A methionine, set among the mostly polar residues of a helix, stood out at the binding site of this target, a DUF1330 domain-containing protein from Reichenbachiella sp. The site also took in neighboring strands and a loop. The binder was a 66-residue minibinder.

Target sequence: MEKVILVVLATINPLEKEAANHYMTQANEMFKSVGAKPLYKYPLEKQFIGKLNIQMTAAIEFPNQKSFDAVFESEAYQQLIPDREKGFSFLNAYISKPAAK

Starting binder sequence: SRPPSPEEIRADLRLLVRLFLLFMGLPPDDIAEAARAYRRFLRQNGIDDPAEIEIAVEILREMMAQ

Here is the predicted structure of the unmutated complex.
């Protein structure tokens, strides 16, 4: 089964740290529960090229599409969306596949 | 409105340090290097006072020791 990669670009809303904390804590627990693991997580130290101001980036590897869907289609995840929207002034997430080896 | 108390400042910094650790995914081996790597993150979240940065590093150490 082919793994699924979630790539995240995000900036915290500094006025809503509790919401960001709750979202990140609960989302990370859901990721762990299905065997997902971070491939990388980086704060972005300075902007080199471009205009989009992003604080951090991450890639999370899910074992398969079924595990990805089990998290993101769940009622538990849907209940976190308000905290995601409050806690992050910017958050984009992209679905990708592992690089060819 | 009134300035935050020392306890409120520390609680706010604790939330920020938790976000730092959650986003990294792995505890850093070198706390000083982790703090340098997260300097931009701290400033973008309103923490650019050297005294507050040192409190944030102290909290980072405390959380990693648990």
């Amino acid at each position: 089964m082919e793994k699924v990669i979630l790539v995240v670009l995000a900036t915290i809303n500094p006025l809503e740290k509790e919401a960001a904390n709750h979202y990140m804590t609960q989302a990370n627990e859901m990721f762990k529960s299905v065997g997902a693991k971070p491939l990388y997580k980086y704060p972005l130290e300075k902007q080199f090229i471009g205009k989009l101001n992003i604080q951090m980036t991450a890639a999370i590897e899910f074992p398969n599409q079924k595990s990805f869907d089990a998290v993101f289609e769940s009622e538990a995840y849907q209940q976190l969306i308000p905290d995601r929207e409050k806690g992050f002034s910017f958050l984009n997430a992209y679905i990708s596949k592992p690089a060819a080896k | 409105s009134r300035p935050p108390s020392p306890e409120e400042i520390r609680a706010d910094l604790r939330l920020l340090v938790r976000l730092f650790l959650l986003f990294m995914g792995l505890p850093p081996d070198d706390i000083a290097e982790a703090a340098r790597a997260y300097r931009r993150f701290l400033r973008q979240n309103g923490i650019d006072d050297p005294a507050e940065i040192e409190i944030a590093v102290e909290i980072l150490r405390e959380m990693m020791a648990q």

Every structure and every claim about binding here came from computational prediction, not from measurement. Replacements were made only in the binder, and each variant was compared with the baseline, the best design up to that point. The first baseline was the starting design, which the model could not place reliably on the target.

## Variant 1: L15Q, Q44A, N45M

With L15Q, Q44A and N45M, predicted affinity was higher, and the binder took up a defined position. Q15, in its first helix, lay against target K17 and E18 and hydrogen-bonded to N21, including through the backbone. In its second helix, A44 met target P43 and L44, and M45 met Q55. Glutamine plausibly suited the polar helix surface and alanine the nonpolar patch, though their effects could not be separated. All three were carried forward.

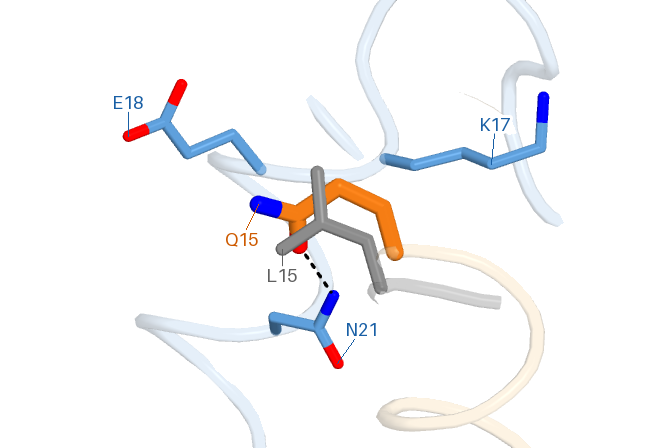
L15Q near target K17, E18 and N21, with the old side chain in gray, the new one in orange and target residues in blue. These views use one predicted model apiece and draw its polar contacts as dashes; only those that persist from model to model count as bonds in the text.

## Variant 2: L16Q, L22T, M45S

The combination of L16Q, L22T and M45S was a poorer predicted binder, with no dependable placement. In the baseline, L16 had rested on target K17, L22 on N21, M24 and T25, and M45 on Q55. Making all three polar may have removed too much hydrophobic surface.

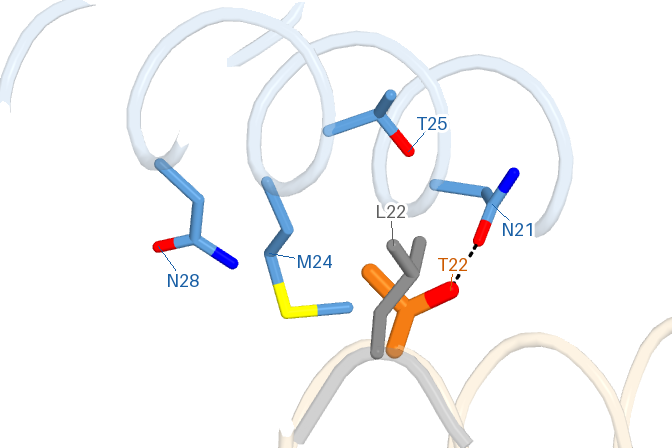
L22T beside target N21, M24, T25 and N28.

## Variant 3: L22A

L22A alone raised computed binding. Leucine had spread across target N21, M24 and T25, whereas alanine kept the M24 contact and formed a backbone hydrogen bond to N28. The smaller side chain may have let the helices settle together differently. Elsewhere, binder F41 reached target P43 and binder R43 formed a salt bridge with E45, while D12 lost its pairing with target K17 and Q15 left E18. This became the baseline.

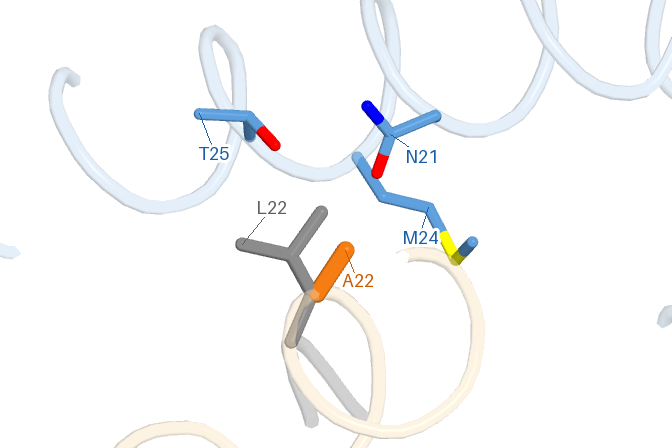
L22A with target N21, M24 and T25.

## Variant 4: M45S

On its own, M45S was expected to reduce affinity. Methionine had lain against target Q55, which the short serine only grazed. New contacts from binder L19 to target M24 and binder R40 to E45 did not compensate, suggesting that position 45 benefited from methionine's nonpolar reach.

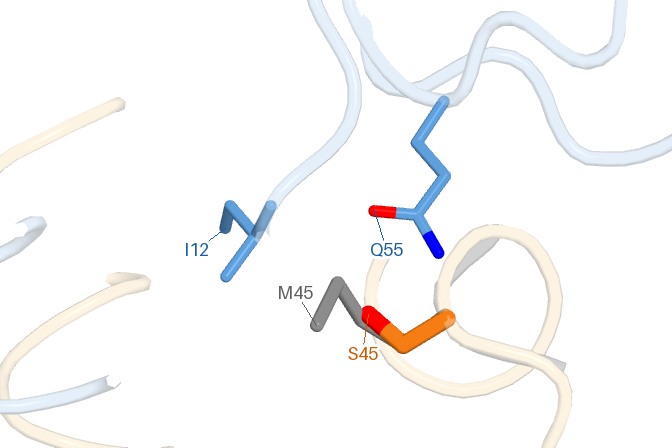
M45S next to target I12 and Q55.

## Variant 5: L19R, M24Y, A44G

After L19R, M24Y and A44G, the binder was far less likely to bind, by the model, and its position became uncertain. Binder L19 had nestled among target I12, K17, A20 and N21, where arginine would bring a charge near both an isoleucine and a lysine. Glycine removed the methyl group that met target P43 and L44, while binder M24 had only brushed K41. Any of the three could have contributed.

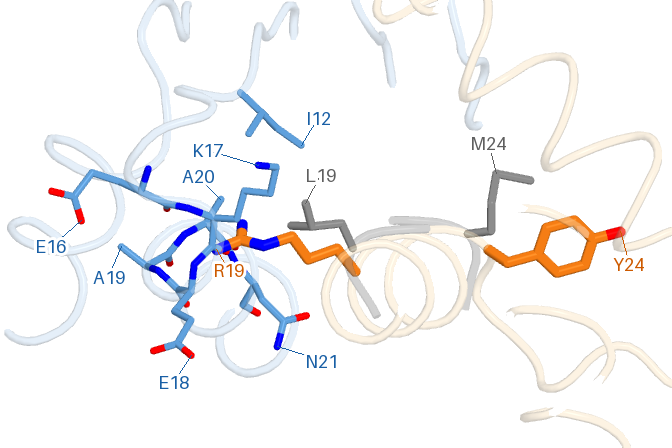
L19R and M24Y laid onto the earlier design's pose, with target residues including I12, K17, A20 and N21.

## Variant 6: R40H

R40H left predicted affinity about the same. Arginine in the binder's second helix had leaned on target E45, and histidine kept that contact while adding a hydrogen bond. Either polar side chain seemed acceptable beside the glutamate. The baseline kept R40.

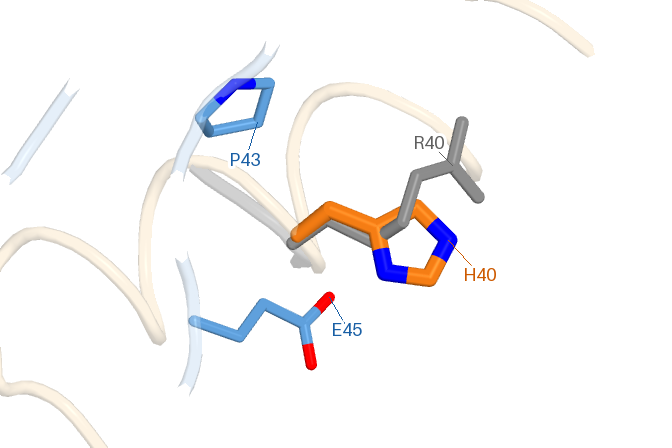
R40H near target P43 and E45.

## Variant 7: P4L, I9R, L26D

Together, P4L, I9R and L26D gave a better predicted binder. Position 4, in a loop, and positions 9 and 26, in the first helix, had no persistent target contact before or after. Binder F23 even lost touch with target M24, and binder F41 with P43, so the contacts did not explain the gain. All three replacements entered the baseline.

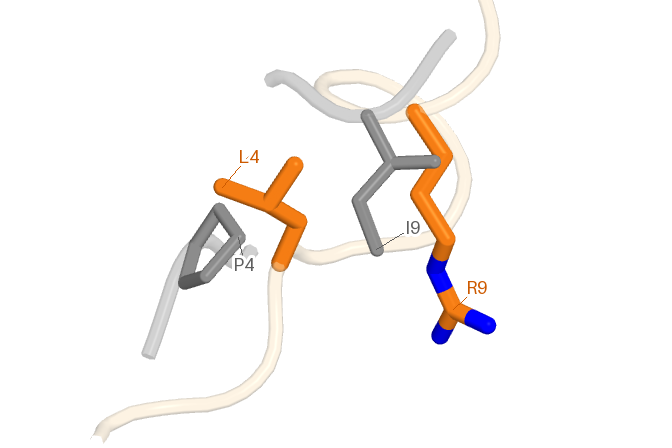
P4L and I9R, with no target residue close enough to be drawn.

## Variant 8: Q15R, L19V, F23M

Computed binding fell steeply with Q15R, L19V and F23M, and no reliable complex emerged. Binder F23 had fitted against target K41, Y42, P43 and M56, with a backbone hydrogen bond to K41. Methionine lacked its flat ring, valine shortened the reach of position 19 toward target I12, and arginine at 15 put a positive charge by target K17. Each was a plausible cost.

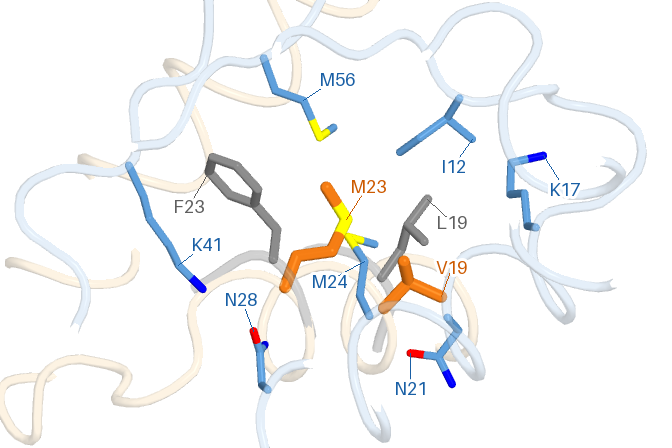
F23M and L19V laid onto the earlier design's pose, among target residues including I12, M24, K41 and M56.

## Variant 9: R18E, A22P

Pairing R18E with A22P made predicted affinity much lower and left the binding mode unresolved. Binder R18 had scarcely reached target N21, but A22 had sat against N21 and M24 and hydrogen-bonded to N28 through the backbone. Proline may have distorted the helix there, although the charge reversal could also have mattered.

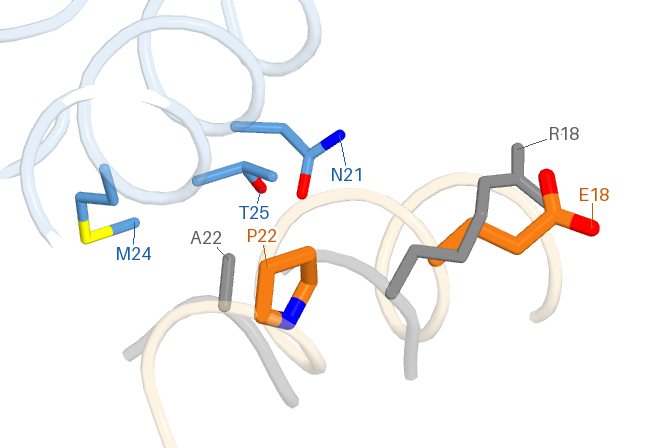
A22P and R18E laid onto the earlier design's pose, near target N21, M24 and T25.

## Variant 10: A22P, M24L, R43D

A22P with M24L and R43D was expected to reduce affinity greatly, and the model found no trustworthy placement. Besides the proline risk, aspartate replaced the binder arginine that paired with target E45, probably turning attraction into repulsion. Binder M24 had made only glancing contact with target K41, so little could be inferred about leucine there.

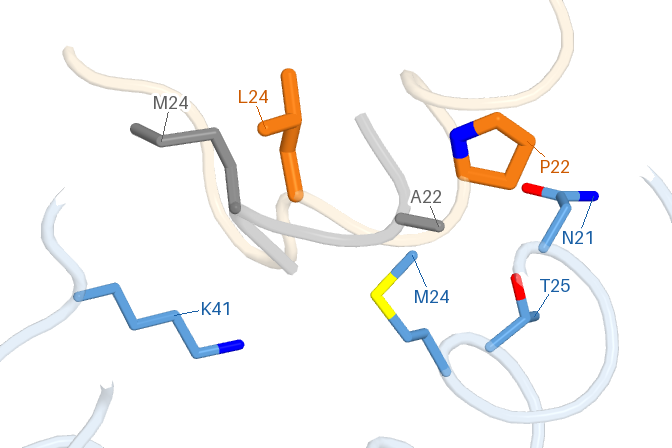
A22P and M24L laid onto the earlier design's pose, with target N21, M24, T25 and K41.

## Variant 11: Q15F, A22Q, A44Q

Q15F, A22Q and A44Q produced a far poorer predicted binder with no settled position. Both alanines had sat directly against the target, A22 at N21 and M24, and A44 at P43 and L44. Glutamines may have been too bulky or polar for those spots, while phenylalanine removed a polar group beside target K17.

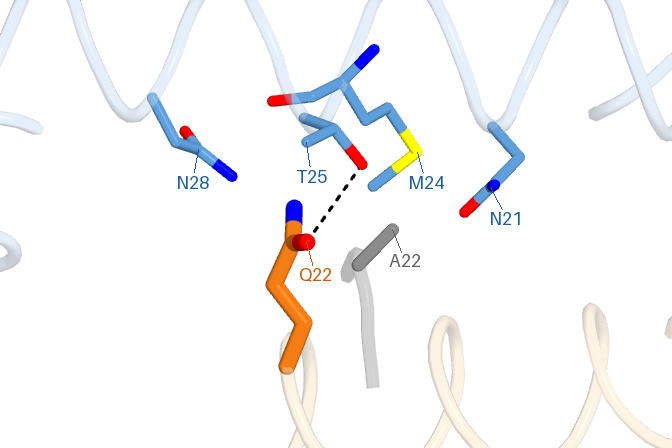
A22Q facing target N21, M24, T25 and N28.

## Variant 12: A22G, F23I, R43M

With A22G, F23I and R43M, the design was much less likely to bind, by the model, and could not be placed with certainty. Glycine gave up the methyl group against target M24 and may have loosened the helix. Isoleucine removed the ring by target Y42 and P43, and methionine could not form a salt bridge with target E45. Their individual costs remained unknown.

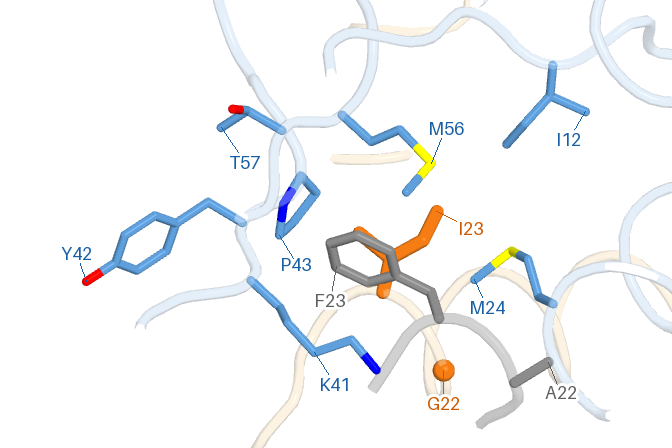
F23I and A22G, with target residues including M24, K41, Y42, P43 and M56.

## Variant 13: Y38F

Computed binding was essentially unchanged by Y38F. Neither ring, in the binder's second helix, made lasting contact with the target, so the hydroxyl seemed dispensable. Contacts shifted elsewhere, with target P43, for example, gaining binder F41 and losing F23. The baseline retained Y38.

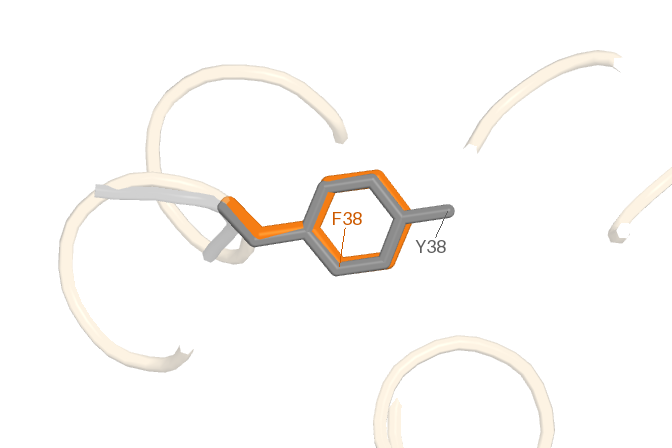
Y38F, with no target residue near enough to show.

## Variant 14: P27M, P28L

P27M and P28L were expected to enhance affinity. Neither proline had held a target contact, but M27, at the end of the first helix, reached target strand residues P38, Y40 and K41. L28, in the following loop, stayed out of contact. Binder F23 regained target M24, and binder M24 settled against K41 and P43. The flexible methionine plausibly extended the interface, though removing either proline could also have helped the backbone adjust. Both were carried forward.

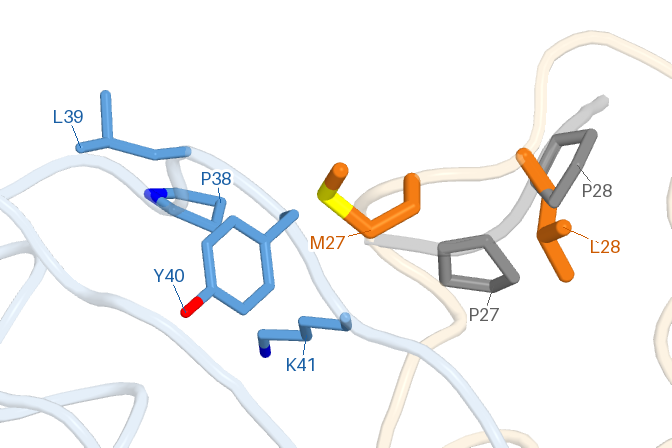
P27M and P28L near target P38, L39, Y40 and K41, with the old binder laid onto the new pose.

## Variant 15: D12L

D12L made no clear difference to predicted affinity. The binder's aspartate had no consistent partner in this baseline, and leucine merely skimmed target K17. The position appeared peripheral, and D12 stayed.

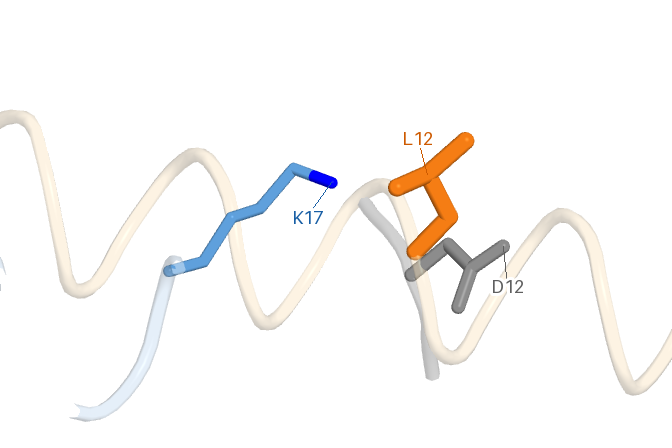
D12L beside target K17.

## Variant 16: Q15W, A22P, M45F

Predicted affinity dropped sharply with Q15W, A22P and M45F, and the complex lost its defined arrangement. Large rings replaced flexible side chains at Q15, against target K17, and M45, against I12 and Q55, and may have crowded both spots. Proline again threatened the helix near target M24 and N28, but it was never tested alone.

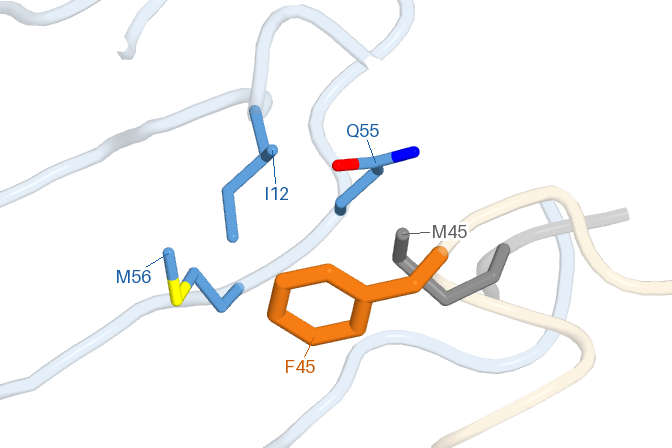
M45F near target I12, Q55 and M56.

## Variant 17: L19I, F23L, A37Y

L19I, F23L and A37Y yielded a much poorer predicted binder, although it still had a defined position. L23 kept target M24, M56 and the backbone hydrogen bond to K41, but lost the packing that phenylalanine had made with K41, Y42 and P43. I19 exchanged target A20 for M24, and Y37 lost alanine's faint contact with P43. A salt bridge from binder D12 to target K17 did not offset this. The missing ring was a likely cause, though not an isolated one.

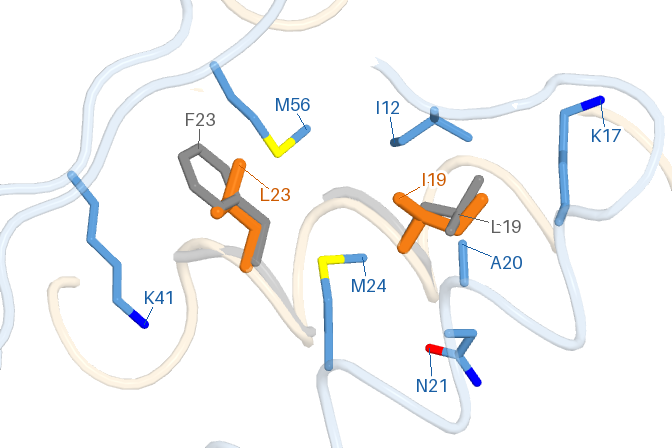
F23L and L19I among target residues including I12, A20, M24, K41 and M56.

## The final design

Variant 14 was the best overall, a far better predicted binder than the start, with a confidently modelled interface. It carried P4L, I9R, L15Q, L22A, L26D, P27M, P28L, Q44A and N45M. In this complex, binder D26 also formed a salt bridge with target K41.

Final binder sequence: SRPLSPEERRADLRQLVRLFLAFMGDMLDDIAEAARAYRRFLRAMGIDDPAEIEIAVEILREMMAQ

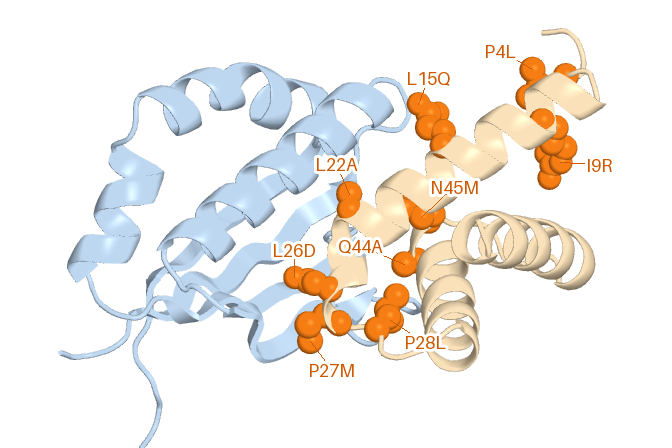
The whole final complex, with the target in pale blue, the binder in pale orange and side chains that differ from the start as orange spheres.

The predictions favored a first helix with leucine at 19 against target I12, K17, A20 and N21, a small alanine at 22 by target M24 and N28, and an aromatic phenylalanine at 23 against target M24, K41, Y42, P43 and M56. Polar Q15 by target K17 and binder methionines at 24 and 27 along the strand around K41 flanked this core. On the second helix, they favored a positive charge at 43 for target E45, alanine at 44 against target P43 and L44, and methionine at 45 against I12 and Q55. Binder positions 12, 38 and 40 tolerated the replacements tried.

Single replacements supported alanine over leucine at 22 and methionine over serine at 45, while the other preferences rested on contacts and combined changes. With that caution, the predictions favored avoiding proline or glycine at 22, large rings or a positive charge at 15, and any loss of the leucine at 19, the ring at 23 or the arginine at 43.